The target is an AsnC family transcriptional regulator from Natrialbaceae.

Target sequence: MSNTSTQVRKLDALDLEILAVLTNNPLWKQKLYETLGKKSIQTIGRRVNDLQDGDLLASCILSPNSLNRDLVIGYKTTDRGRTALEQHHICQAAGCGKIVVDGEDHVHEFTTAADYFDTDTTD

Starting minibinder sequence: PLKETIKVFKEMAKDFSEEEKKRGIELIYDLDKVLSKEDMEILLEVAKLVKEKMNPKQRKNVMYLLIDAYDDGGVKDIRNIIKQLKEMLQ

This is the structural model for those sequences.
């Protein structure tokens, strides 16, 4: 079965972190891998592709003017991907990592994935 | 738009190696098999813009960028990328 029918509700912590990072600034796969500092480049690449299939990420061209380099393929979080970040909530208890989606009874005991990962990307 | 795209590619790739020319032509044929006629017209427009506005090094970069986009992301990725290239180069 292809990933063309992937639903927002199947996102794990790595997916959400990728969406959060790419909301702030489009990046190419190698730079995303370096920014996350976890998993392999191959794992990150597969997750990016899966998120694209679900329309949570879109590819874009990064201009070499800012990098003084040739054109490269980058990725950015779509409006649907930003919605997913707002709909997913992560338990803040150490070691828990439970993820819940809007409409579940436990949403008030959690923080949104957008807010959770924002503390990881703020100055 | 296939014949015209091949013609434009050959003109812009005159300084490419024989292997590079072969890869570019193979890409165009592969894309013709999977892209709509409408998307192939966009590819033709991109090829013309690349020929008009880019030097040989930049032309090679675009070719490999499209190869990578197609190999990694398939039809959806390549369609999105050719539209963005057109916007950037107009």
């Amino acid at each position: 079965m292809s990933n063309t029918s992937t639903q927002v509700r199947k996102l794990d912590a790595l997916d959400l972190e990728i969406l959060a990072v790419l909301t702030n600034n489009p990046l190419w796969k190698q730079k995303l891998y370096e920014t996350l500092g976890k998993k392999s480049i191959q794992t990150i690449g597969r997750r990016v592709n899966d998120l694209q299939d679900g329309d949570l990420l879109a590819s874009c061209i990064l201009s070499p003017n800012s990098l003084n380099r040739d054109l490269v393929i980058g990725y950015k979080t779509t409006d649907r991907g930003r919605t997913a970040l707002e709909q997913h909530h992560i338990c803040q208890a150490a070691g828990c990592g439970k993820i819940v989606v809007d409409g579940e009874d436990h949403v008030h005991e959690f923080t949104t994935a957008a807010d959770y990962f924002d503390t990881d990307t703020t100055d | 738009p296939l014949k015209e795209t091949i013609k434009v590619f050959k003109e812009m790739a005159k300084d490419f190696s024989e292997e590079e020319k072969k890869r570019g032509i193979e890409l165009i044929y592969d894309l013709d098999k999977v892209l709509s006629k409408e998307d192939m017209e966009i590819l033709l427009e991109v090829a013309k813009l690349v020929k008009e506005k880019m030097n040989p090094k930049q032309r090679k970069n675009v070719m490999y960028l499209l190869i990578d986009a197609y190999d990694d992301g398939g039809v959806k990725d390549i369609r999105n990328i050719i539209k963005q290239l057109k916007e950037m180069l107009q």

All structures and binding effects here are computed rather than measured, and would need experiments to confirm them.

## Step 1: Leu27Phe

Does Leu27Phe in the binder make binding tighter, looser or the same?

Result: About the same, by prediction. Position 27 lies on helix 2, and neither leucine nor the larger phenylalanine keeps up any contact with the target from there. The starting design remains the baseline.

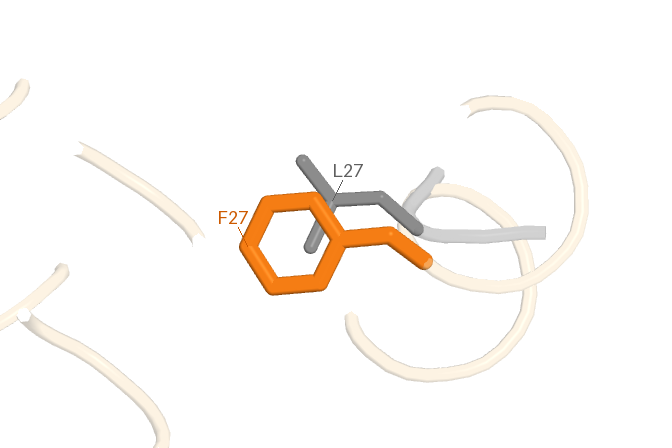
Leu27Phe, with the old side chain gray and the new one orange; target residues, blue in close-ups, are too distant to appear here. Here and below, any dashes link polar atoms that lie close in one sampled model; the text follows the consensus of the predictions, so the two can differ.

## Step 2: Asn61Glu and Ile81Met

What do Asn61Glu and Ile81Met mean for target engagement?

Result: Weaker predicted engagement, so neither is kept. On helix 4, the binder's Asn61 rests against target Asp70 and Leu71 and hydrogen-bonds to the Leu71 backbone. On helix 5, Ile81 sits against target Cys60, Ile61 and Ile73. The variant cannot be placed reliably on the target. Glutamate may be repelled by Asp70, and flexible methionine may fit less snugly, but their effects cannot be separated.

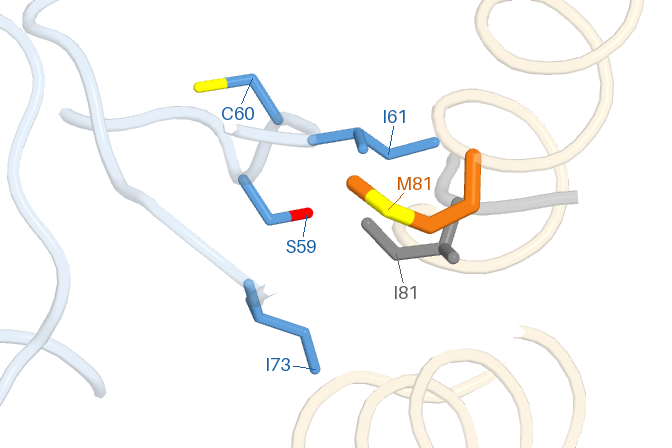
Ile81Met beside target Ser59, Cys60, Ile61 and Ile73.

## Step 3: Asn61Tyr

Would Asn61Tyr disrupt binding to the target?

Result: Yes, binding is predicted to weaken, and Asn61 stays. This change alone leaves the binder's position uncertain. A likely reason is that asparagine's short amide suits the hydrogen bond to the backbone of target Leu71, a geometry that a bulky tyrosine would struggle to reproduce.

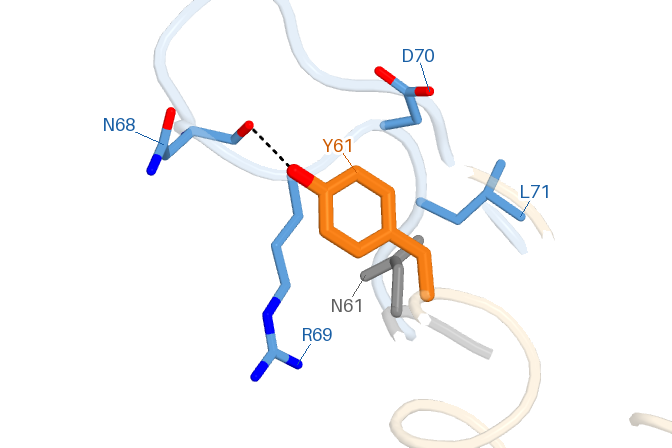
Asn61Tyr beside target Asn68, Arg69, Asp70 and Leu71.

## Step 4: Ile81Pro

Before Ile81Pro goes on the order sheet, does it hurt binding?

Result: Yes, modelled binding suffers, and Ile81 stays. Isoleucine covers the nonpolar patch of target Cys60, Ile61 and Ile73, whereas the proline variant yields no dependable complex. Proline offers less side chain for packing and lacks the backbone NH that a helix uses, so it may also distort helix 5.

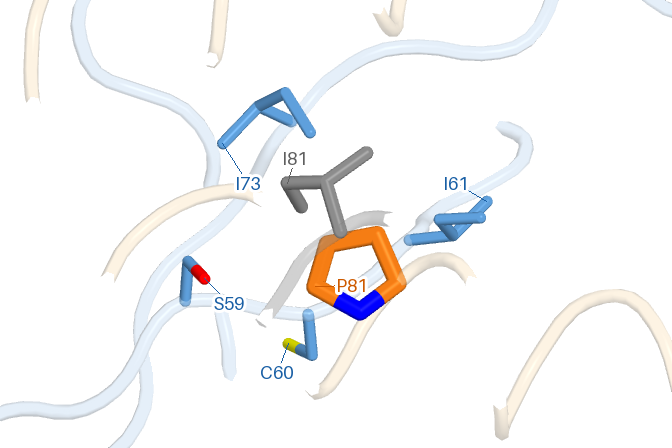
Ile81Pro with target Ser59, Cys60, Ile61 and Ile73.

## Step 5: Ala69Ile and Asp77Ser

What is the verdict on Ala69Ile with Asp77Ser: tighter, looser or the same?

Result: Looser, by prediction, and the baseline stands. Ala69 on helix 4 only grazes target Ile73, while Asp77 on helix 5 hydrogen-bonds to target Gln52 and Ser59. The new contacts are too uncertain to read. Branched isoleucine could crowd the interface and serine could give up a hydrogen bond, but neither change can be singled out.

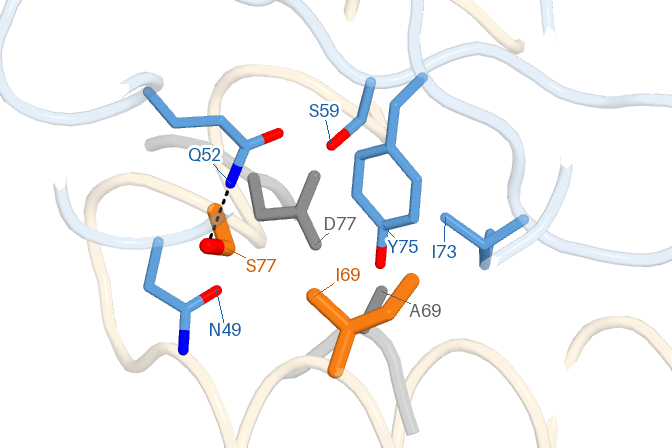
Asp77Ser and Ala69Ile with target Asn49, Gln52, Ser59, Ile73 and Tyr75.

## Step 6: Val62Ile and Ala69Ile

How do Val62Ile and Ala69Ile affect target engagement?

Result: Engagement is expected to weaken, so both are dropped. On helix 4, Val62 brushes target Leu71, as Ala69 does Ile73. Enlarging them could in principle improve nonpolar packing, yet no trustworthy arrangement emerges. Ala69Ile is a suspect because it also appears in step 5, though neither step tests it alone.

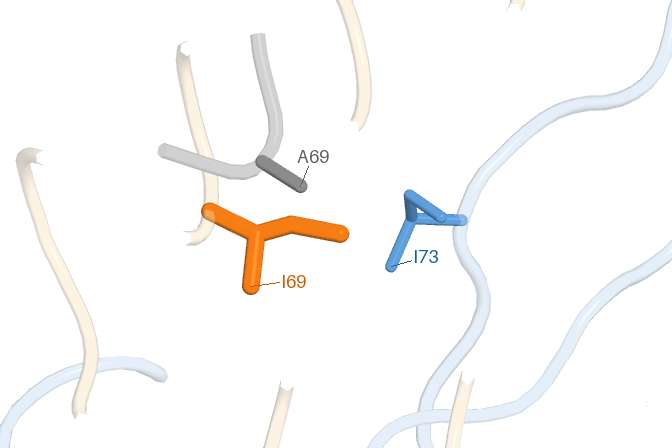
Ala69Ile next to target Ile73.

## Step 7: Lys57Phe and Asn61His

Would Lys57Phe with Asn61His disrupt binding?

Result: Yes, computed binding is weaker, and the baseline is unchanged. Lys57 on helix 4 lightly touches target Asp70, and the binder's Asn61 bonds to the backbone of target Leu71. How the variant docks is unclear. Phenylalanine removes a positive charge near an acidic residue, and histidine's ring may not reproduce the asparagine bond; either could contribute.

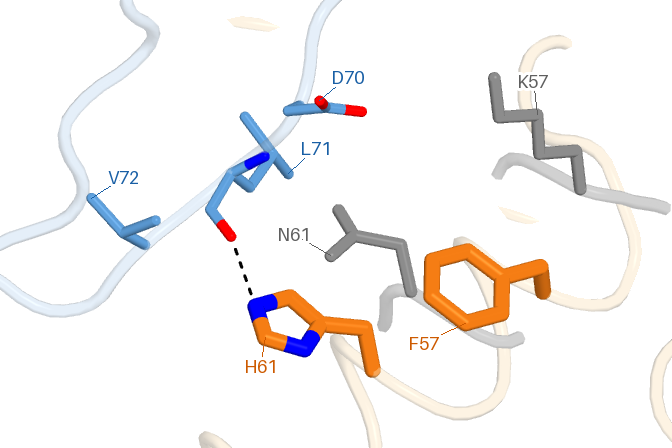
Asn61His and Lys57Phe with target Asp70, Leu71 and Val72.

## Step 8: Asp77Ser and Asn80Leu

Before ordering Asp77Ser with Asn80Leu, should one expect binding to suffer?

Result: No, the pair greatly improves predicted binding and becomes the baseline. Both positions are on helix 5. Ser77 keeps the hydrogen bond to target Ser59 but gives up the one to Gln52. Where Asn80 bonds to the backbone and side chain of target Ser59, Leu80 merely skims Ala58 and Ser59. Elsewhere, the binder's Asp72 gains a hydrogen bond to target Tyr75.

These contacts do not readily explain so large a gain. Removing a charge may make this surface easier to bury, and leucine favors a helix more than asparagine does, but the credit belongs to the pair.

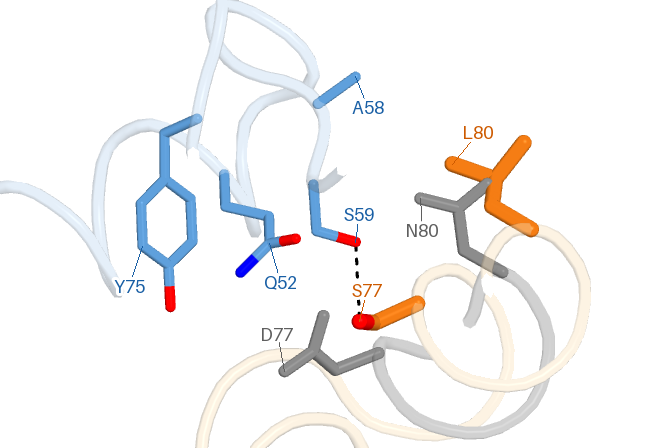
Asp77Ser and Asn80Leu with target Gln52, Ala58, Ser59 and Tyr75.

## Step 9: Leu65Phe

Is binding tighter, looser or the same with Leu65Phe?

Result: Much looser, by prediction, so Leu65 stays. From helix 4, this leucine nestles among target Ile61, Leu71, Val72 and Ile73. With phenylalanine, the binder finds no convincing position. Both residues are hydrophobic, which suggests that the larger, rigid ring is a poor match for the shape of this patch.

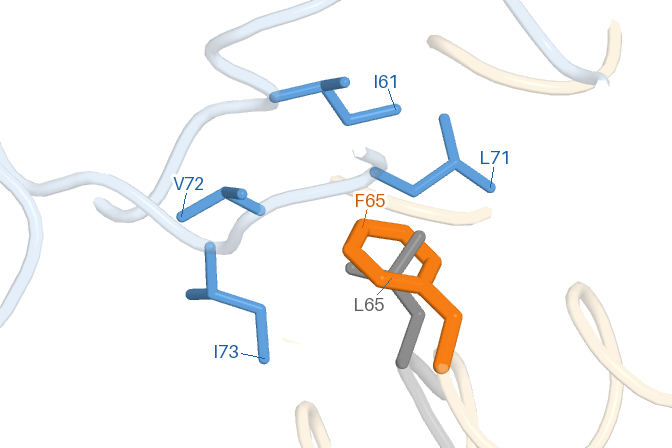
Leu65Phe among target Ile61, Leu71, Val72 and Ile73.

## Step 10: Asp68Ile and Asp72Gln

What follows for target engagement from Asp68Ile and Asp72Gln?

Result: Far weaker predicted engagement, and neither is kept. Both sit on helix 4. Ile68 packs against target Ile73, which Asp68 hardly reaches. Asp72 forms a salt bridge with target Lys29, leans on Asn49 and hydrogen-bonds to Tyr75. Neutral Gln72 keeps the Tyr75 bond and adds a backbone hydrogen bond with target Gln52, but loses Lys29 and Asn49. The missing charge pair is a plausible cause, although Ile68 may share the blame.

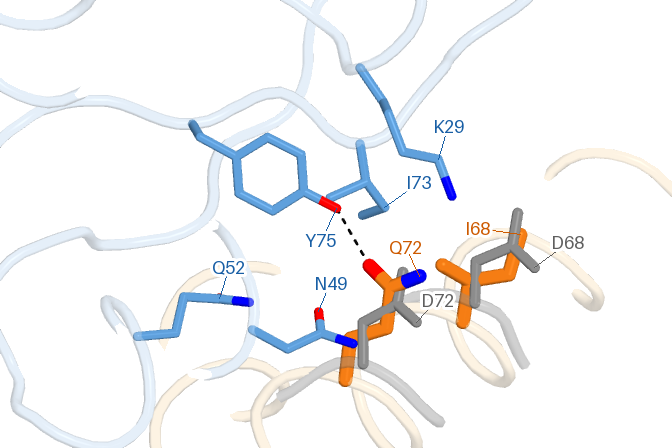
Asp72Gln and Asp68Ile with target Lys29, Asn49, Gln52, Ile73 and Tyr75.

## Step 11: Asp68His and Gln84Arg

Would Asp68His with Gln84Arg disrupt binding?

Result: Yes, modelled binding is badly disrupted, and the baseline holds. Asp68 only brushes target Ile73, while Gln84 on helix 5 lies against target Cys60 and Ile61 and hydrogen-bonds to the Ile61 backbone. The variant's contacts cannot be assigned with confidence. Long, charged arginine may be a poor substitute for that amide, but histidine's share is unknown.

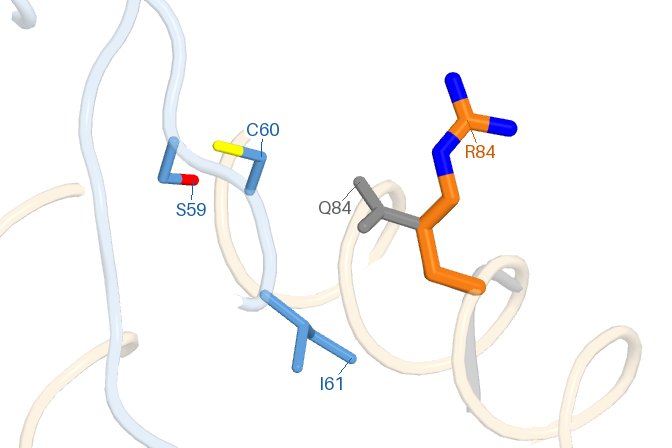
Gln84Arg laid onto the earlier design's pose, with target Ser59, Cys60 and Ile61.

## Step 12: Leu65Phe and Asp72Tyr

Before Leu65Phe and Asp72Tyr are ordered together, do they hurt binding?

Result: Yes, predicted binding suffers greatly, so both are discarded. The changes alter Leu65's fit in the target's hydrophobic patch and remove the charge that pairs with target Lys29, and no reliable complex results. Leu65Phe is already very costly alone, so this says little about tyrosine at 72, except that it brings no rescue.

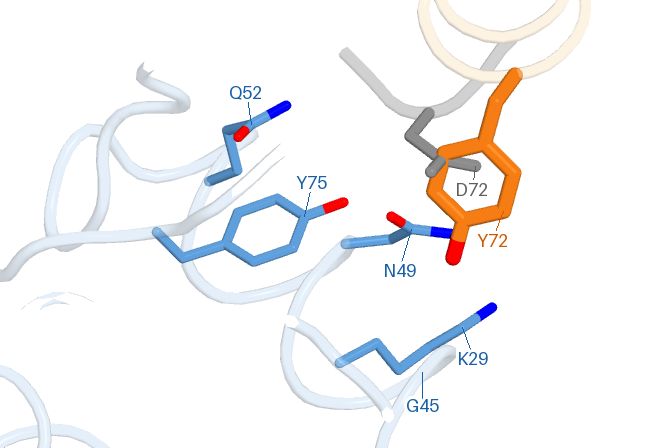
Asp72Tyr with target Lys29, Gly45, Asn49, Gln52 and Tyr75.

## Step 13: Leu65Ala and Ala69Leu

Tighter, looser or the same: where do Leu65Ala and Ala69Leu leave binding?

Result: Much looser, as computed, and the baseline stays. Ala65 only grazes target Leu71 and Ile73, losing leucine's reach to Ile61 and Val72. Leu69 rests on Ile73, as Ala69 already does in this baseline. The binder's Asp72 also loses its bond to target Tyr75, and Met88 its packing against target Leu71. New hydrogen bonds from Ser77 to target Gln52 and from Gln84 to the target's Ser59 backbone do not compensate. Bulk at 69 apparently cannot replace bulk at 65.

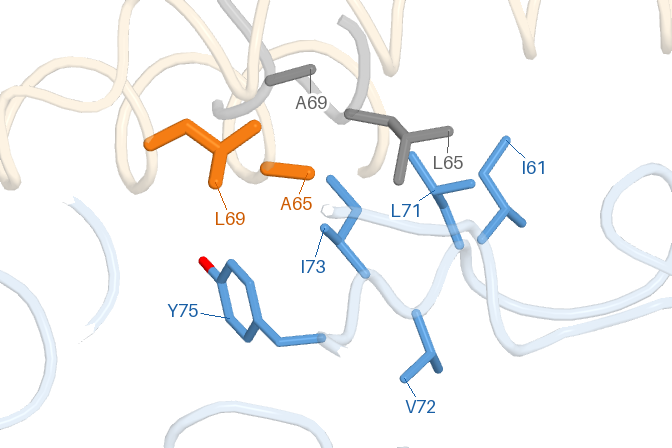
Leu65Ala and Ala69Leu with target Ile61, Leu71, Val72, Ile73 and Tyr75.

## Step 14: Asp68Glu

What is the consequence of Asp68Glu for target engagement?

Result: Stronger predicted engagement, and Glu68 joins the baseline. Glutamate keeps the negative charge and adds a methylene group, turning a glancing touch on target Ile73 into packing. That reach, perhaps with glutamate's greater preference for helices, may explain the gain. The bond from the binder's Asp72 to target Tyr75 disappears, so it seems dispensable.

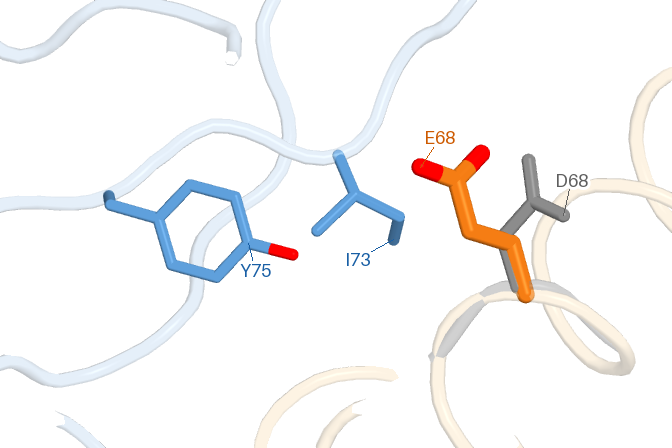
Asp68Glu beside target Ile73 and Tyr75.

## Step 15: Leu80Ala

Would Leu80Ala disrupt binding to the target?

Result: Yes, predicted binding falls sharply, and Leu80 stays. Leucine lightly touches target Ala58 and Ser59, and alanine only Ser59. The binder's Gln84 gains a bond to the Ser59 backbone, while Asp72 stops packing against target Asn49. These modest shifts do not fully explain the loss. Alanine also favors helices, so leucine probably offers more than helix stability, perhaps by shielding this surface from water.

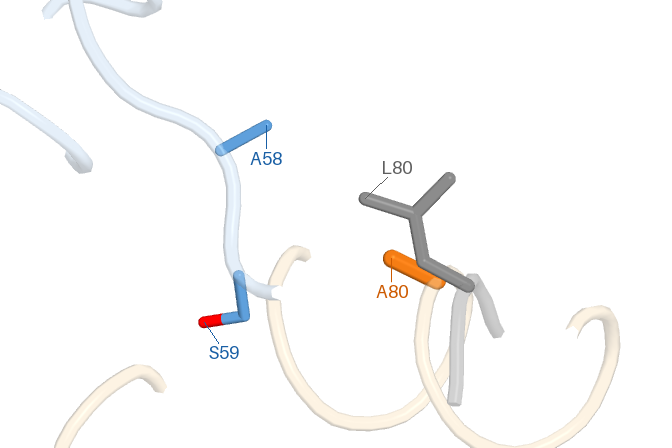
Leu80Ala beside target Ala58 and Ser59.

## Step 16: Lys76Glu and Leu80Pro

Before Lys76Glu and Leu80Pro go on order, do they hurt binding?

Result: Yes, computed binding suffers heavily, and neither is kept. Lys76 on helix 5 forms a salt bridge with target Asp55 and hydrogen-bonds to the Asp53 backbone. Glu76 holds no lasting contact, as charge repulsion would suggest. Pro80 just grazes target Ser59 and may bend the helix.

Elsewhere, the binder's Glu68 loses its packing against target Ile73. Backbone hydrogen bonds replace Asp72's packing against target Asn49 and Ser77's earlier bond to target Ser59. Either change could drive the loss.

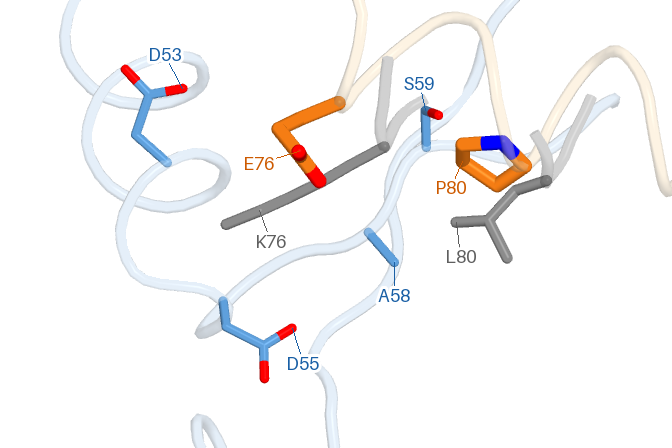
Lys76Glu and Leu80Pro with target Asp53, Asp55, Ala58 and Ser59.

## Step 17: Leu80Gln

What is the verdict on Leu80Gln: tighter, looser or the same?

Result: Looser, by prediction, so Leu80 remains. In place of leucine's light contacts, Gln80 hydrogen-bonds to the backbone of target Ser59. The binder's Gln84 gains a bond there too, while Asp72 loses its packing against target Asn49. Glutamine costs less than alanine, which suggests that size and nonpolar character matter more at 80 than an added hydrogen bond.

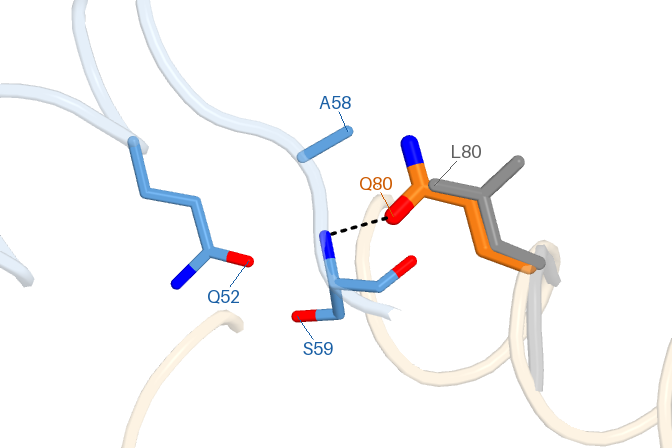
Leu80Gln with target Gln52, Ala58 and Ser59.

## Which design comes out best?

The step 14 design, carrying Asp68Glu, Asp77Ser and Asn80Leu, is predicted to bind far better than the start, with a confidently modelled interface.

Final sequence: PLKETIKVFKEMAKDFSEEEKKRGIELIYDLDKVLSKEDMEILLEVAKLVKEKMNPKQRKNVMYLLIEAYDDGGVKSIRLIIKQLKEMLQ

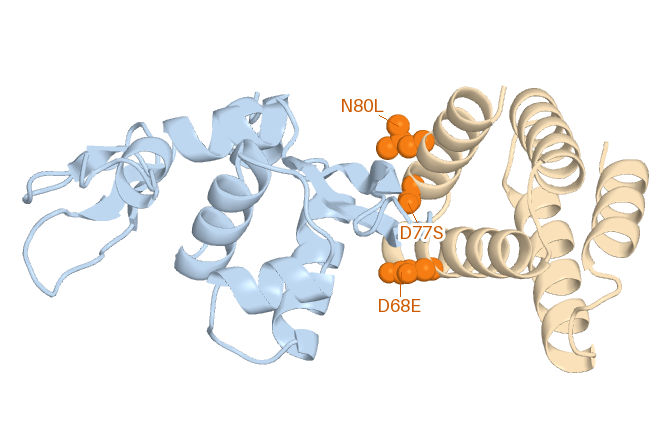
The final complex, with the target pale blue, the binder pale orange and the side chains changed by Asp68Glu, Asp77Ser and Asn80Leu as orange spheres.

## What does this target want from a binder?

The predictions favor well-fitted nonpolar side chains on binder helices 4 and 5, covering the target's strands around Ile61 and Ile73 and the adjoining Leu71. The binder's Leu65, Ile81, Leu85 and Met88 supply this core, with Ala69 and Glu68 also against target Ile73. Position 65 prefers leucine to phenylalanine, and 68 prefers glutamate to aspartate.

Around the core, the favored design keeps amides at 61 and 84, which bond to the backbone of target Leu71 and Ile61 respectively. It pairs an acid at 72 with target Lys29 and a lysine at 76 with target Asp55, though the evidence for 72, 76 and 84 comes from paired changes. Small, polar Ser77 is favored together with Leu80, which matters despite its faint contacts.

The predictions argue against aromatic rings at binder positions 61 and 65, proline in helix 5, and alanine or glutamine at 80. Less conclusively, they also discourage shrinking 65, enlarging 69 and breaking either salt bridge.